The target is a YolD-like family protein from Staphylococcus.

Target sequence: MIPEKYERLEQYIQGQNKIEKPLLSEDQIENINDTLASKMIDNTLAKIQYFANGYIKSVQGIIHKVDTLDSVLYIYTDDVLMPVKLTDIYNIE

Starting nanobody, numbered sequentially along its chain: QLQLVESGGGLVQAGGSMRLSCAASRNGFIYIMGWHRQAPGKQRELVAKIEGGVPTYADSVKGRFTISRDNTKNTVYLQMNSLKVEDTAVYYCAASYAFAGKEYWGQGTQVTVSS

Computed backbone of the complex, before any changes:
Amino acid sequence: MIPEKYERLEQYIQGQNKIEKPLLSEDQIENINDTLASKMIDNTLAKIQYFANGYIKSVQGIIHKVDTLDSVLYIYTDDVLMPVKLTDIYNIE
Amino acid sequence: QLQLVESGGGLVQAGGSMRLSCAASRNGFIYIMGWHRQAPGKQRELVAKIEGGVPTYADSVKGRFTISRDNTKNTVYLQMNSLKVEDTAVYYCAASYAFAGKEYWGQGTQVTVSS
Repeated sequence: MIPEKYERLEQYIQGQNKIEKPLLSEDQIENINDTLASKMIDNTLAKIQYFANGYIKSVQGIIHKVDTLDSVLYIYTDDVLMPVKLTDIYNIE
Repeated sequence: QLQLVESGGGLVQAGGSMRLSCAASRNGFIYIMGWHRQAPGKQRELVAKIEGGVPTYADSVKGRFTISRDNTKNTVYLQMNSLKVEDTAVYYCAASYAFAGKEYWGQGTQVTVSS
């Protein structure tokens, strides 16, 4: 068995499933901003879906703050403060 | 869509005070709200904004103007003290979301400071 050969085939299959960064409608943008505001006001658990490397990924936690100068949202997940680029956000639940 | 309505402008003597209000048409929290102004023949310039609860001021108004916000009403206020003739302009309310950054503008309110 050749591990590098299998690993390259897996990467090729993964590449075929990649998507382009989604465009968001005005309604989606407003909904994301409403949900962001609610989660920050109530300090409740948020699930953030974001675009990275051709895929939508997710993170869960308590939103700490938004830094509009650096365009980054900071979220606590398992007591670790994780940055998420605002421009990469696809959805917040 | 988000609409902004300014009020409170008018004529005031130099050294006087005036308070502007801007109400947004949505109930949801709007992360950035603020004021810009445009004097005749000049480009529109930032006066003050509140971004995530943090106020920022143009140097020309620092110490004289105060921006504040009523989070329950999505209403932002500009208290203008020690007014000068050079503060004469149309004042525009502006708002934008933290996410996606689209800007929304009011129709403007005239502030005229007479000597």

Every structure and outcome here is a computed prediction, not a laboratory measurement.

## Mutant 1

Problem: Binder R26 and K102 form salt bridges with target D34 and E26, respectively, while A98 grazes target N33 and L86. How would R26->G, A98->M and K102->H change the predicted interaction?

Solution: They are predicted to weaken it, and no reliable pose emerges. Removing two positive charges that face acidic residues is a plausible cause.

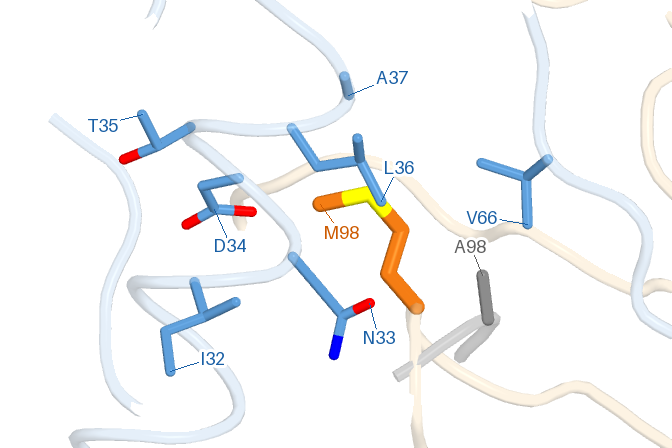
A98->M overlaid on the earlier pose near target N33 and L36, with the old side chain gray, the new one orange and target residues blue. In every panel, a dashed line is a polar contact in that particular model; only those that persist from model to model count as bonds in the text.

## Mutant 2

Problem: Y97, in the binder's CDR3 loop, rests against target helix residues I29, E30 and N33. With Y97->V, would the modelled binder hold on more firmly?

Solution: No, it is predicted to hold less firmly, and its placement becomes uncertain. Valine probably cannot cover the same stretch of helix.

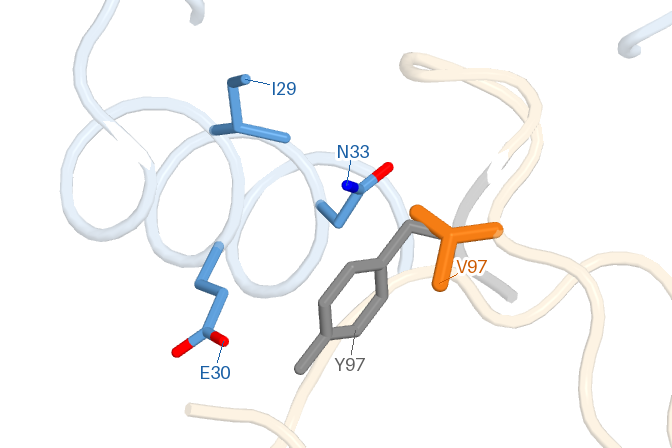
Y97->V beside target I29, E30 and N33.

## Mutant 3

Problem: In CDR3, F99 sits among target I29, I32, N33, L86 and I89, K102 pairs with target E26, and Y104 brushes target E26 and E30. Do F99->S, K102->H and Y104->N cost predicted affinity?

Solution: Yes, predicted affinity falls, leaving no dependable pose. Polar serine likely suits this greasy patch poorly, though the other changes may contribute.

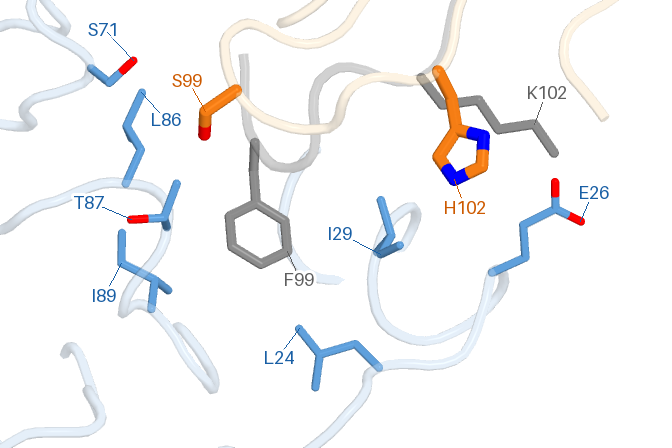
F99->S and K102->H overlaid on the earlier pose near target E26, I29 and L86.

## Mutant 4

Problem: R26, in CDR1, lies against target E30 and pairs with target D34. Does R26->H raise predicted binding?

Solution: It doesn't; predicted binding drops and the pose is unresolved. Histidine is shorter and mostly neutral, suggesting that these acids favor arginine's reach and charge.

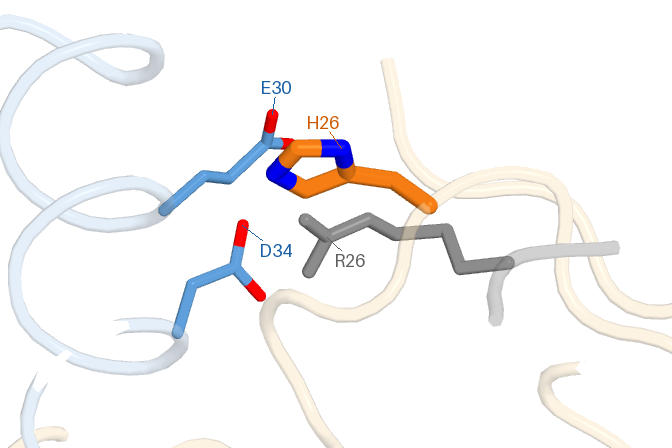
R26->H beside target E30 and D34.

## Mutant 5

Problem: Binder R26 meets target E30 and D34, Y31 leans on target T68, and A98 skims target N33 and L86. With R26->N, Y31->F and A98->L, is predicted binding stronger or weaker?

Solution: Weaker, with no trustworthy modelled pose. Losing the arginine may be enough, since replacing it alone also hurts.

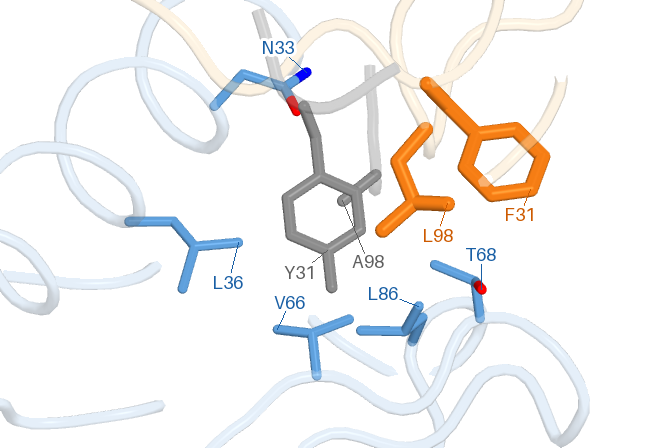
A98->L and Y31->F near target N33, T68 and L86.

## Mutant 6

Problem: Binder R26 pairs with target D34, F99 occupies the hydrophobic patch, and A100 touches target I29; the binder's own I32 has no steady contact. Is a mutant with R26->Y, I32->L, F99->D and A100->Y expected to bind worse?

Solution: Yes, the prediction is worse, without a clear pose. Likely costs are the lost positive charge and an aspartate facing nonpolar side chains.

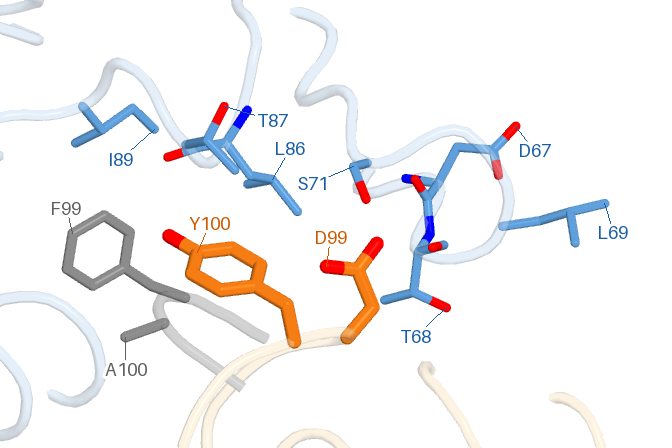
F99->D and A100->Y overlaid on the earlier pose near target L69, L86 and I89.

## Mutant 7

Problem: T56, in CDR2, has no lasting target contact, F99 fills the hydrophobic patch, and Y104 grazes target E26 and E30. How would T56->D, F99->V and Y104->K change the predicted interaction?

Solution: They are predicted to strengthen it greatly, and this mutant replaces the starting design as the current lead. V99 nestles against target I32 and I89, and its backbone hydrogen-bonds to target N33. K104 takes over K102's salt bridge to target E26, while D56 makes no steady contact.

In CDR1, the G28 and F29 backbones gain hydrogen bonds to target D34 and N33. Compact valine may let both loops settle closer, but no change is tested alone.

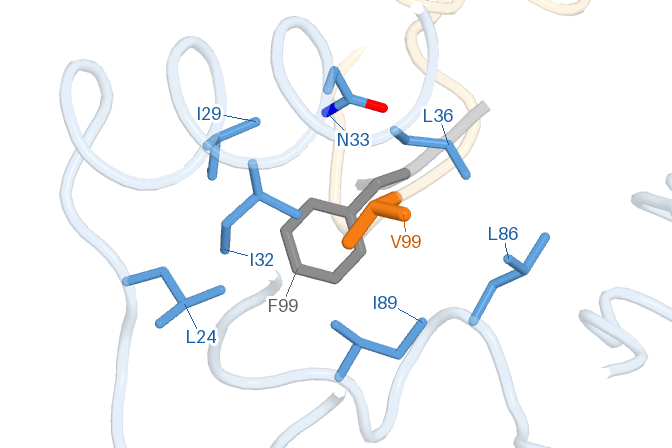
F99->V among target I32, N33, L86 and I89.

## Mutant 8

Problem: Binder F29 touches target N33, L36, A37, M40 and V66. Y31 rests on target T68, G52 only just reaches it, and Y97 covers target E30 and N33. Would F29->A, Y31->S, G52->E and Y97->G give a firmer predicted hold?

Solution: Yes, the predicted hold is firmer, and all four join the current lead. The pose shifts: A29 fits against target N33, L36 and A37, S31 stays on target T68, and G97 grazes target N33. E52 hydrogen-bonds to target T68 and joins binder E51 against target L69, despite the like charge of target D67 nearby.

Shedding three aromatic rings may help CDR2 engage this target loop, offsetting R26's lost salt bridge to target E30. The credit belongs to the group.

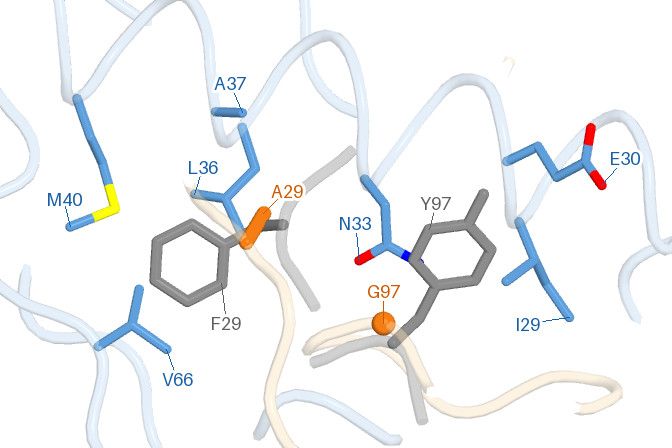
F29->A and Y97->G near target E30, N33, L36 and A37.

## Mutant 9

Problem: Binder V99 contacts target I32 and L86, with a backbone hydrogen bond to target N33. Does the V99->Y mutant lose predicted affinity?

Solution: Yes, predicted affinity falls sharply. Tyrosine keeps that bond, reaches target L24, I29 and I89, and hydrogen-bonds to the I89 backbone. These added contacts don't explain the loss; perhaps the ring is too bulky to sit comfortably.

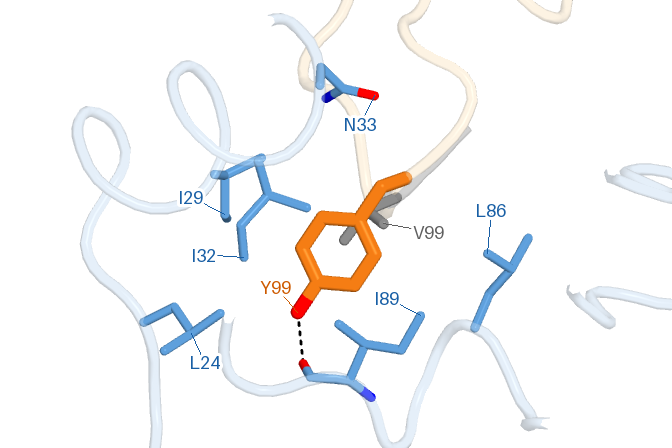
V99->Y among target L24, I29, I32, L86 and I89.

## Mutant 10

Problem: Binder S31 touches target T68, the A98 and V99 backbones bond to target N33, and K104 now pairs with target E30. Do S31->Y, A98->L, V99->I and K104->R raise predicted binding?

Solution: They don't; predicted binding is far lower. Y31 bonds to target D34, L98 reaches target L36 and V66, I99 meets target I29, and R104 keeps the salt bridge. However, A29 loses target L36 and E51 loses target L69, so the added bulk may displace neighboring loops.

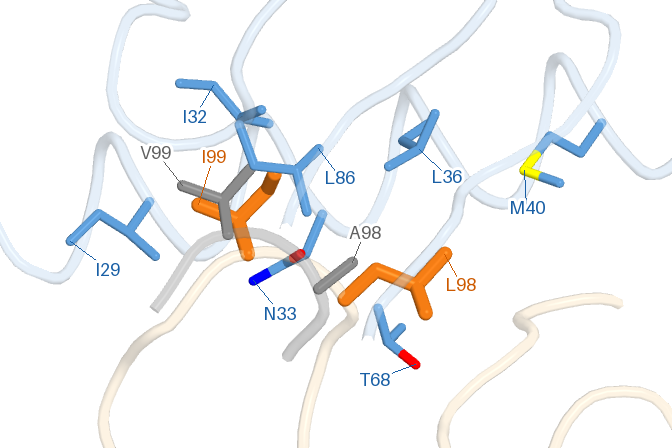
V99->I and A98->L near target I29, N33, L36 and L86.

## Mutant 11

Problem: In CDR2, E51 hydrogen-bonds to target T68 and touches target L69, while P55 has no steady partner. Binder A100 brushes target I29. With E51->I, P55->T and A100->G, is predicted binding stronger or weaker?

Solution: It is predicted to be weaker. G100 gains a backbone bond to target N33, and T55 stays unengaged. I51 still touches target L69 but cannot replace glutamate's hydrogen bond, which may explain part of the decline.

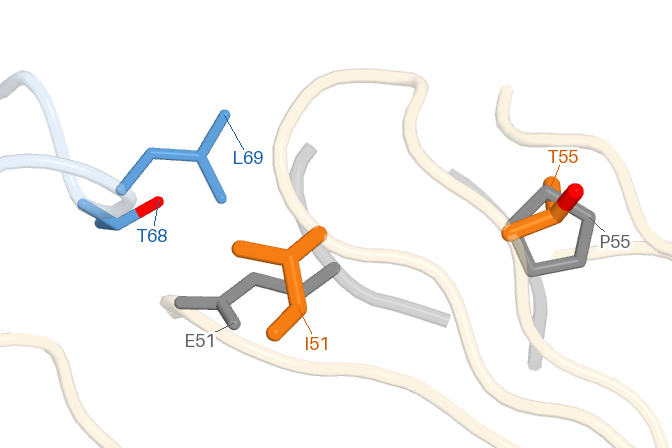
E51->I and P55->T with target T68 and L69.

## Mutant 12

Problem: Binder E52 bonds to target T68 near D67, V99 contacts target I32 and L86, and G101 skims target E26 and I29. Are E52->R, V99->Y and G101->Q expected to make binding worse?

Solution: Yes, far worse by prediction, with no reliable pose. Arginine might seem a natural partner for target D67, but any benefit is hidden here, alongside a tyrosine that is already costly alone.

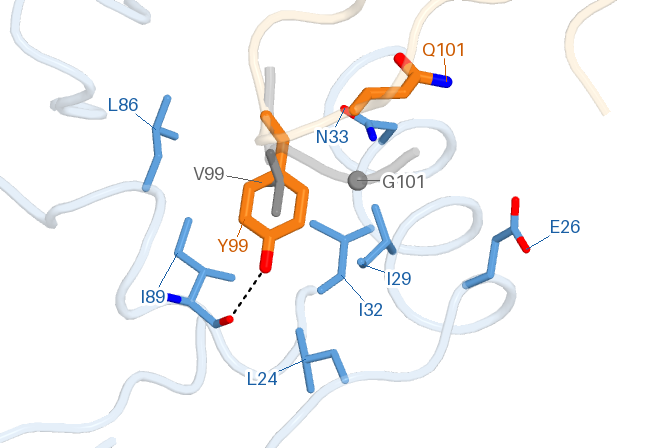
V99->Y and G101->Q near target E26, I29, I32 and L86.

## Mutant 13

Problem: In CDR1, N27 touches target I41 and S31 touches target T68, while CDR3's V99 sits in the hydrophobic patch. How would N27->W, S31->T and V99->N change the predicted interaction?

Solution: They are predicted to weaken it severely, leaving the placement uncertain. Asparagine is near valine's size but polar, so burying it may be costly. The bulky tryptophan could also interfere.

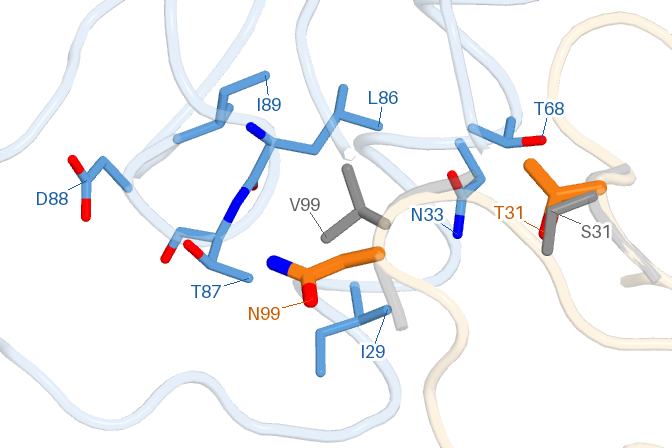
V99->N and S31->T overlaid on the earlier pose near target N33, T68 and L86.

## Mutant 14

Problem: Binder R26 and K104 pair with target D34 and E30, A29 lies against target N33, L36 and A37, and G101 grazes target E26 and I29. Would R26->L, A29->Y, G101->M and K104->Y tighten the predicted hold?

Solution: No, the predicted hold is much looser, and no convincing pose appears. Neither leucine nor tyrosine can form those salt bridges, and a ring at binder position 29 may crowd the shifted interface.

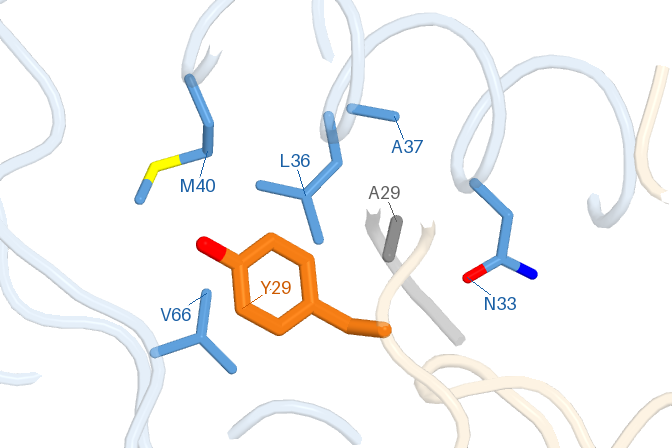
A29->Y beside target N33, L36, A37 and M40.

## Mutant 15

Problem: Binder G97 makes only glancing contact with target N33. Does G97->H cost predicted affinity?

Solution: Yes, predicted affinity is lost. Histidine covers target I29, E30 and N33, as the original tyrosine does, but A29 loses target A37, V99 loses target L86, and K102 loses its backbone bond to target E26. A ring here seems to unsettle the newer pose, even though tyrosine beats valine in the starting one.

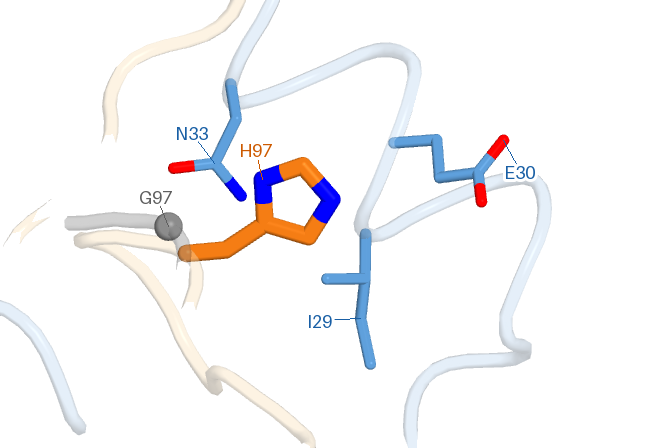
G97->H beside target I29, E30 and N33.

## Mutant 16

Problem: Binder N27 touches target I41, E52 engages target T68 and L69, and G101 brushes target E26 and I29. Do N27->H, E52->P and G101->L raise predicted binding?

Solution: They don't; predicted binding drops steeply, with the pose unresolved. Proline cannot supply glutamate's hydrogen bonds, and either it or the leucine could distort a loop.

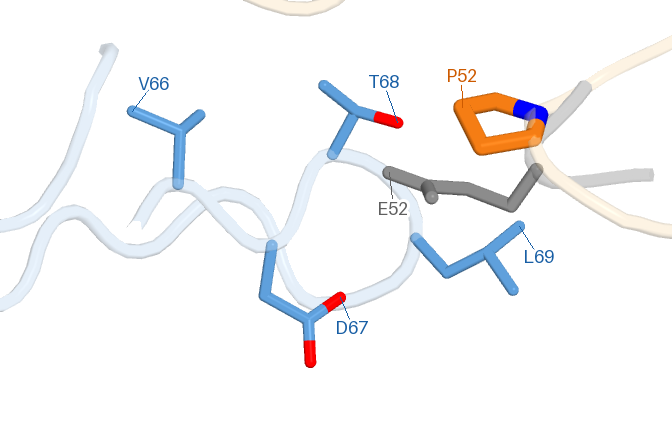
E52->P overlaid on the earlier pose near target D67, T68 and L69.

## Mutant 17

Problem: The binder's A98 and V99 backbones bond to target N33, and K104 pairs with target E30. With A98->H, V99->W and K104->R, is predicted binding stronger or weaker?

Solution: Much weaker, without a dependable modelled pose. Arginine preserves the charge, so crowding by the two new ring side chains is the likelier explanation.

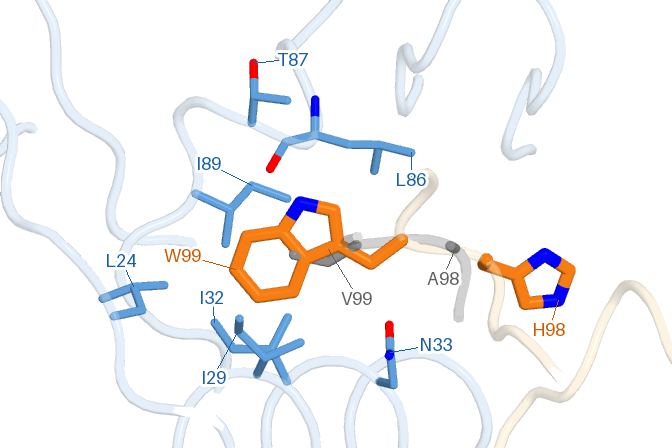
V99->W and A98->H near target I32, N33, L86 and I89.

## Mutant 18

Problem: G28, in CDR1, scarcely reaches target A37. Is the G28->S mutant expected to bind worse?

Solution: No, it is expected to bind better, and it becomes the current lead. S28 hydrogen-bonds to target D34, and R26 regains its salt bridge to target E30. A29 loses target A37 but gains a backbone-to-backbone bond with target N33. The small hydroxyl probably helps anchor CDR1 without crowding it.

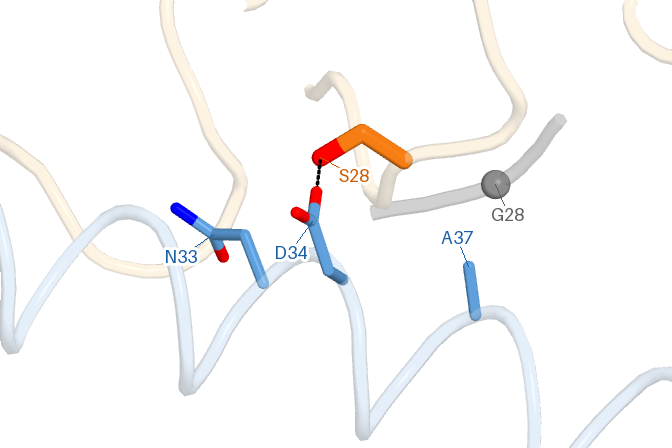
G28->S near target N33, D34 and A37, with the old binder overlaid on the new pose.

## Mutant 19

Problem: Binder K102 rests against target E26 and hydrogen-bonds to it through the backbone. How would K102->P change the predicted interaction?

Solution: It is predicted to weaken it, so the current lead stands. P102 still touches target E26, but the hydrogen bond disappears, probably because proline has no backbone NH to donate.

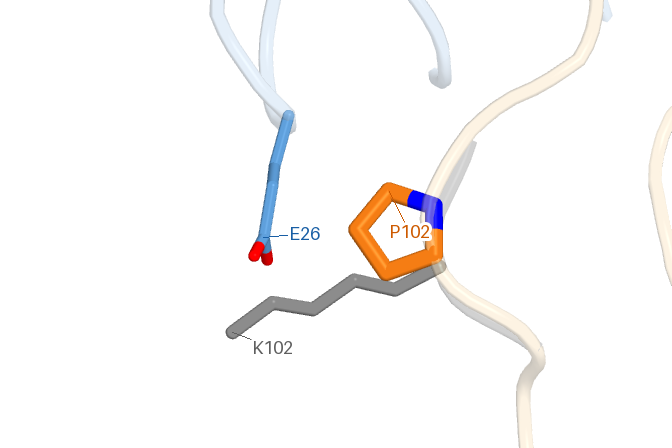
K102->P beside target E26.

## What this target wants

The best design is mutant 18, predicted to bind far better than the start. It carries G28->S, F29->A, Y31->S, G52->E, T56->D, Y97->G, F99->V and Y104->K.

Final sequence: QLQLVESGGGLVQAGGSMRLSCAASRNSAISIMGWHRQAPGKQRELVAKIEEGVPDYADSVKGRFTISRDNTKNTVYLQMNSLKVEDTAVYYCAASGAVAGKEKWGQGTQVTVSS

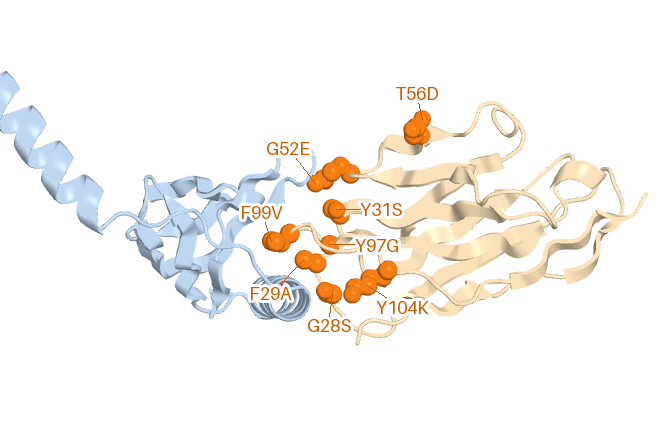
The final complex, with the target pale blue, the binder pale orange and side chains that differ from the start as orange spheres.

The predictions favor a close fit along the target helix, where the backbones of binder A29, A98 and V99 all hydrogen-bond to target N33. They prefer compact, nonpolar valine at binder position 99, against target I32, and in this pose small residues at 29, 31, 97 and 98, although much of that evidence comes from grouped changes.

The helix's acids favor positive charges and hydrogen-bond donors: R26 for target E30 and D34, K104 for target E30, S28 for target D34, and a backbone NH at 102 for target E26. Binder E51 and E52 add a second foothold, hydrogen-bonding to target T68 while resting on target L69.

The predictions discourage replacing R26, putting aromatic or polar side chains at 99, refilling the trimmed positions with bulk, and placing proline at 102. A larger side chain can touch more of this target and still lower predicted binding.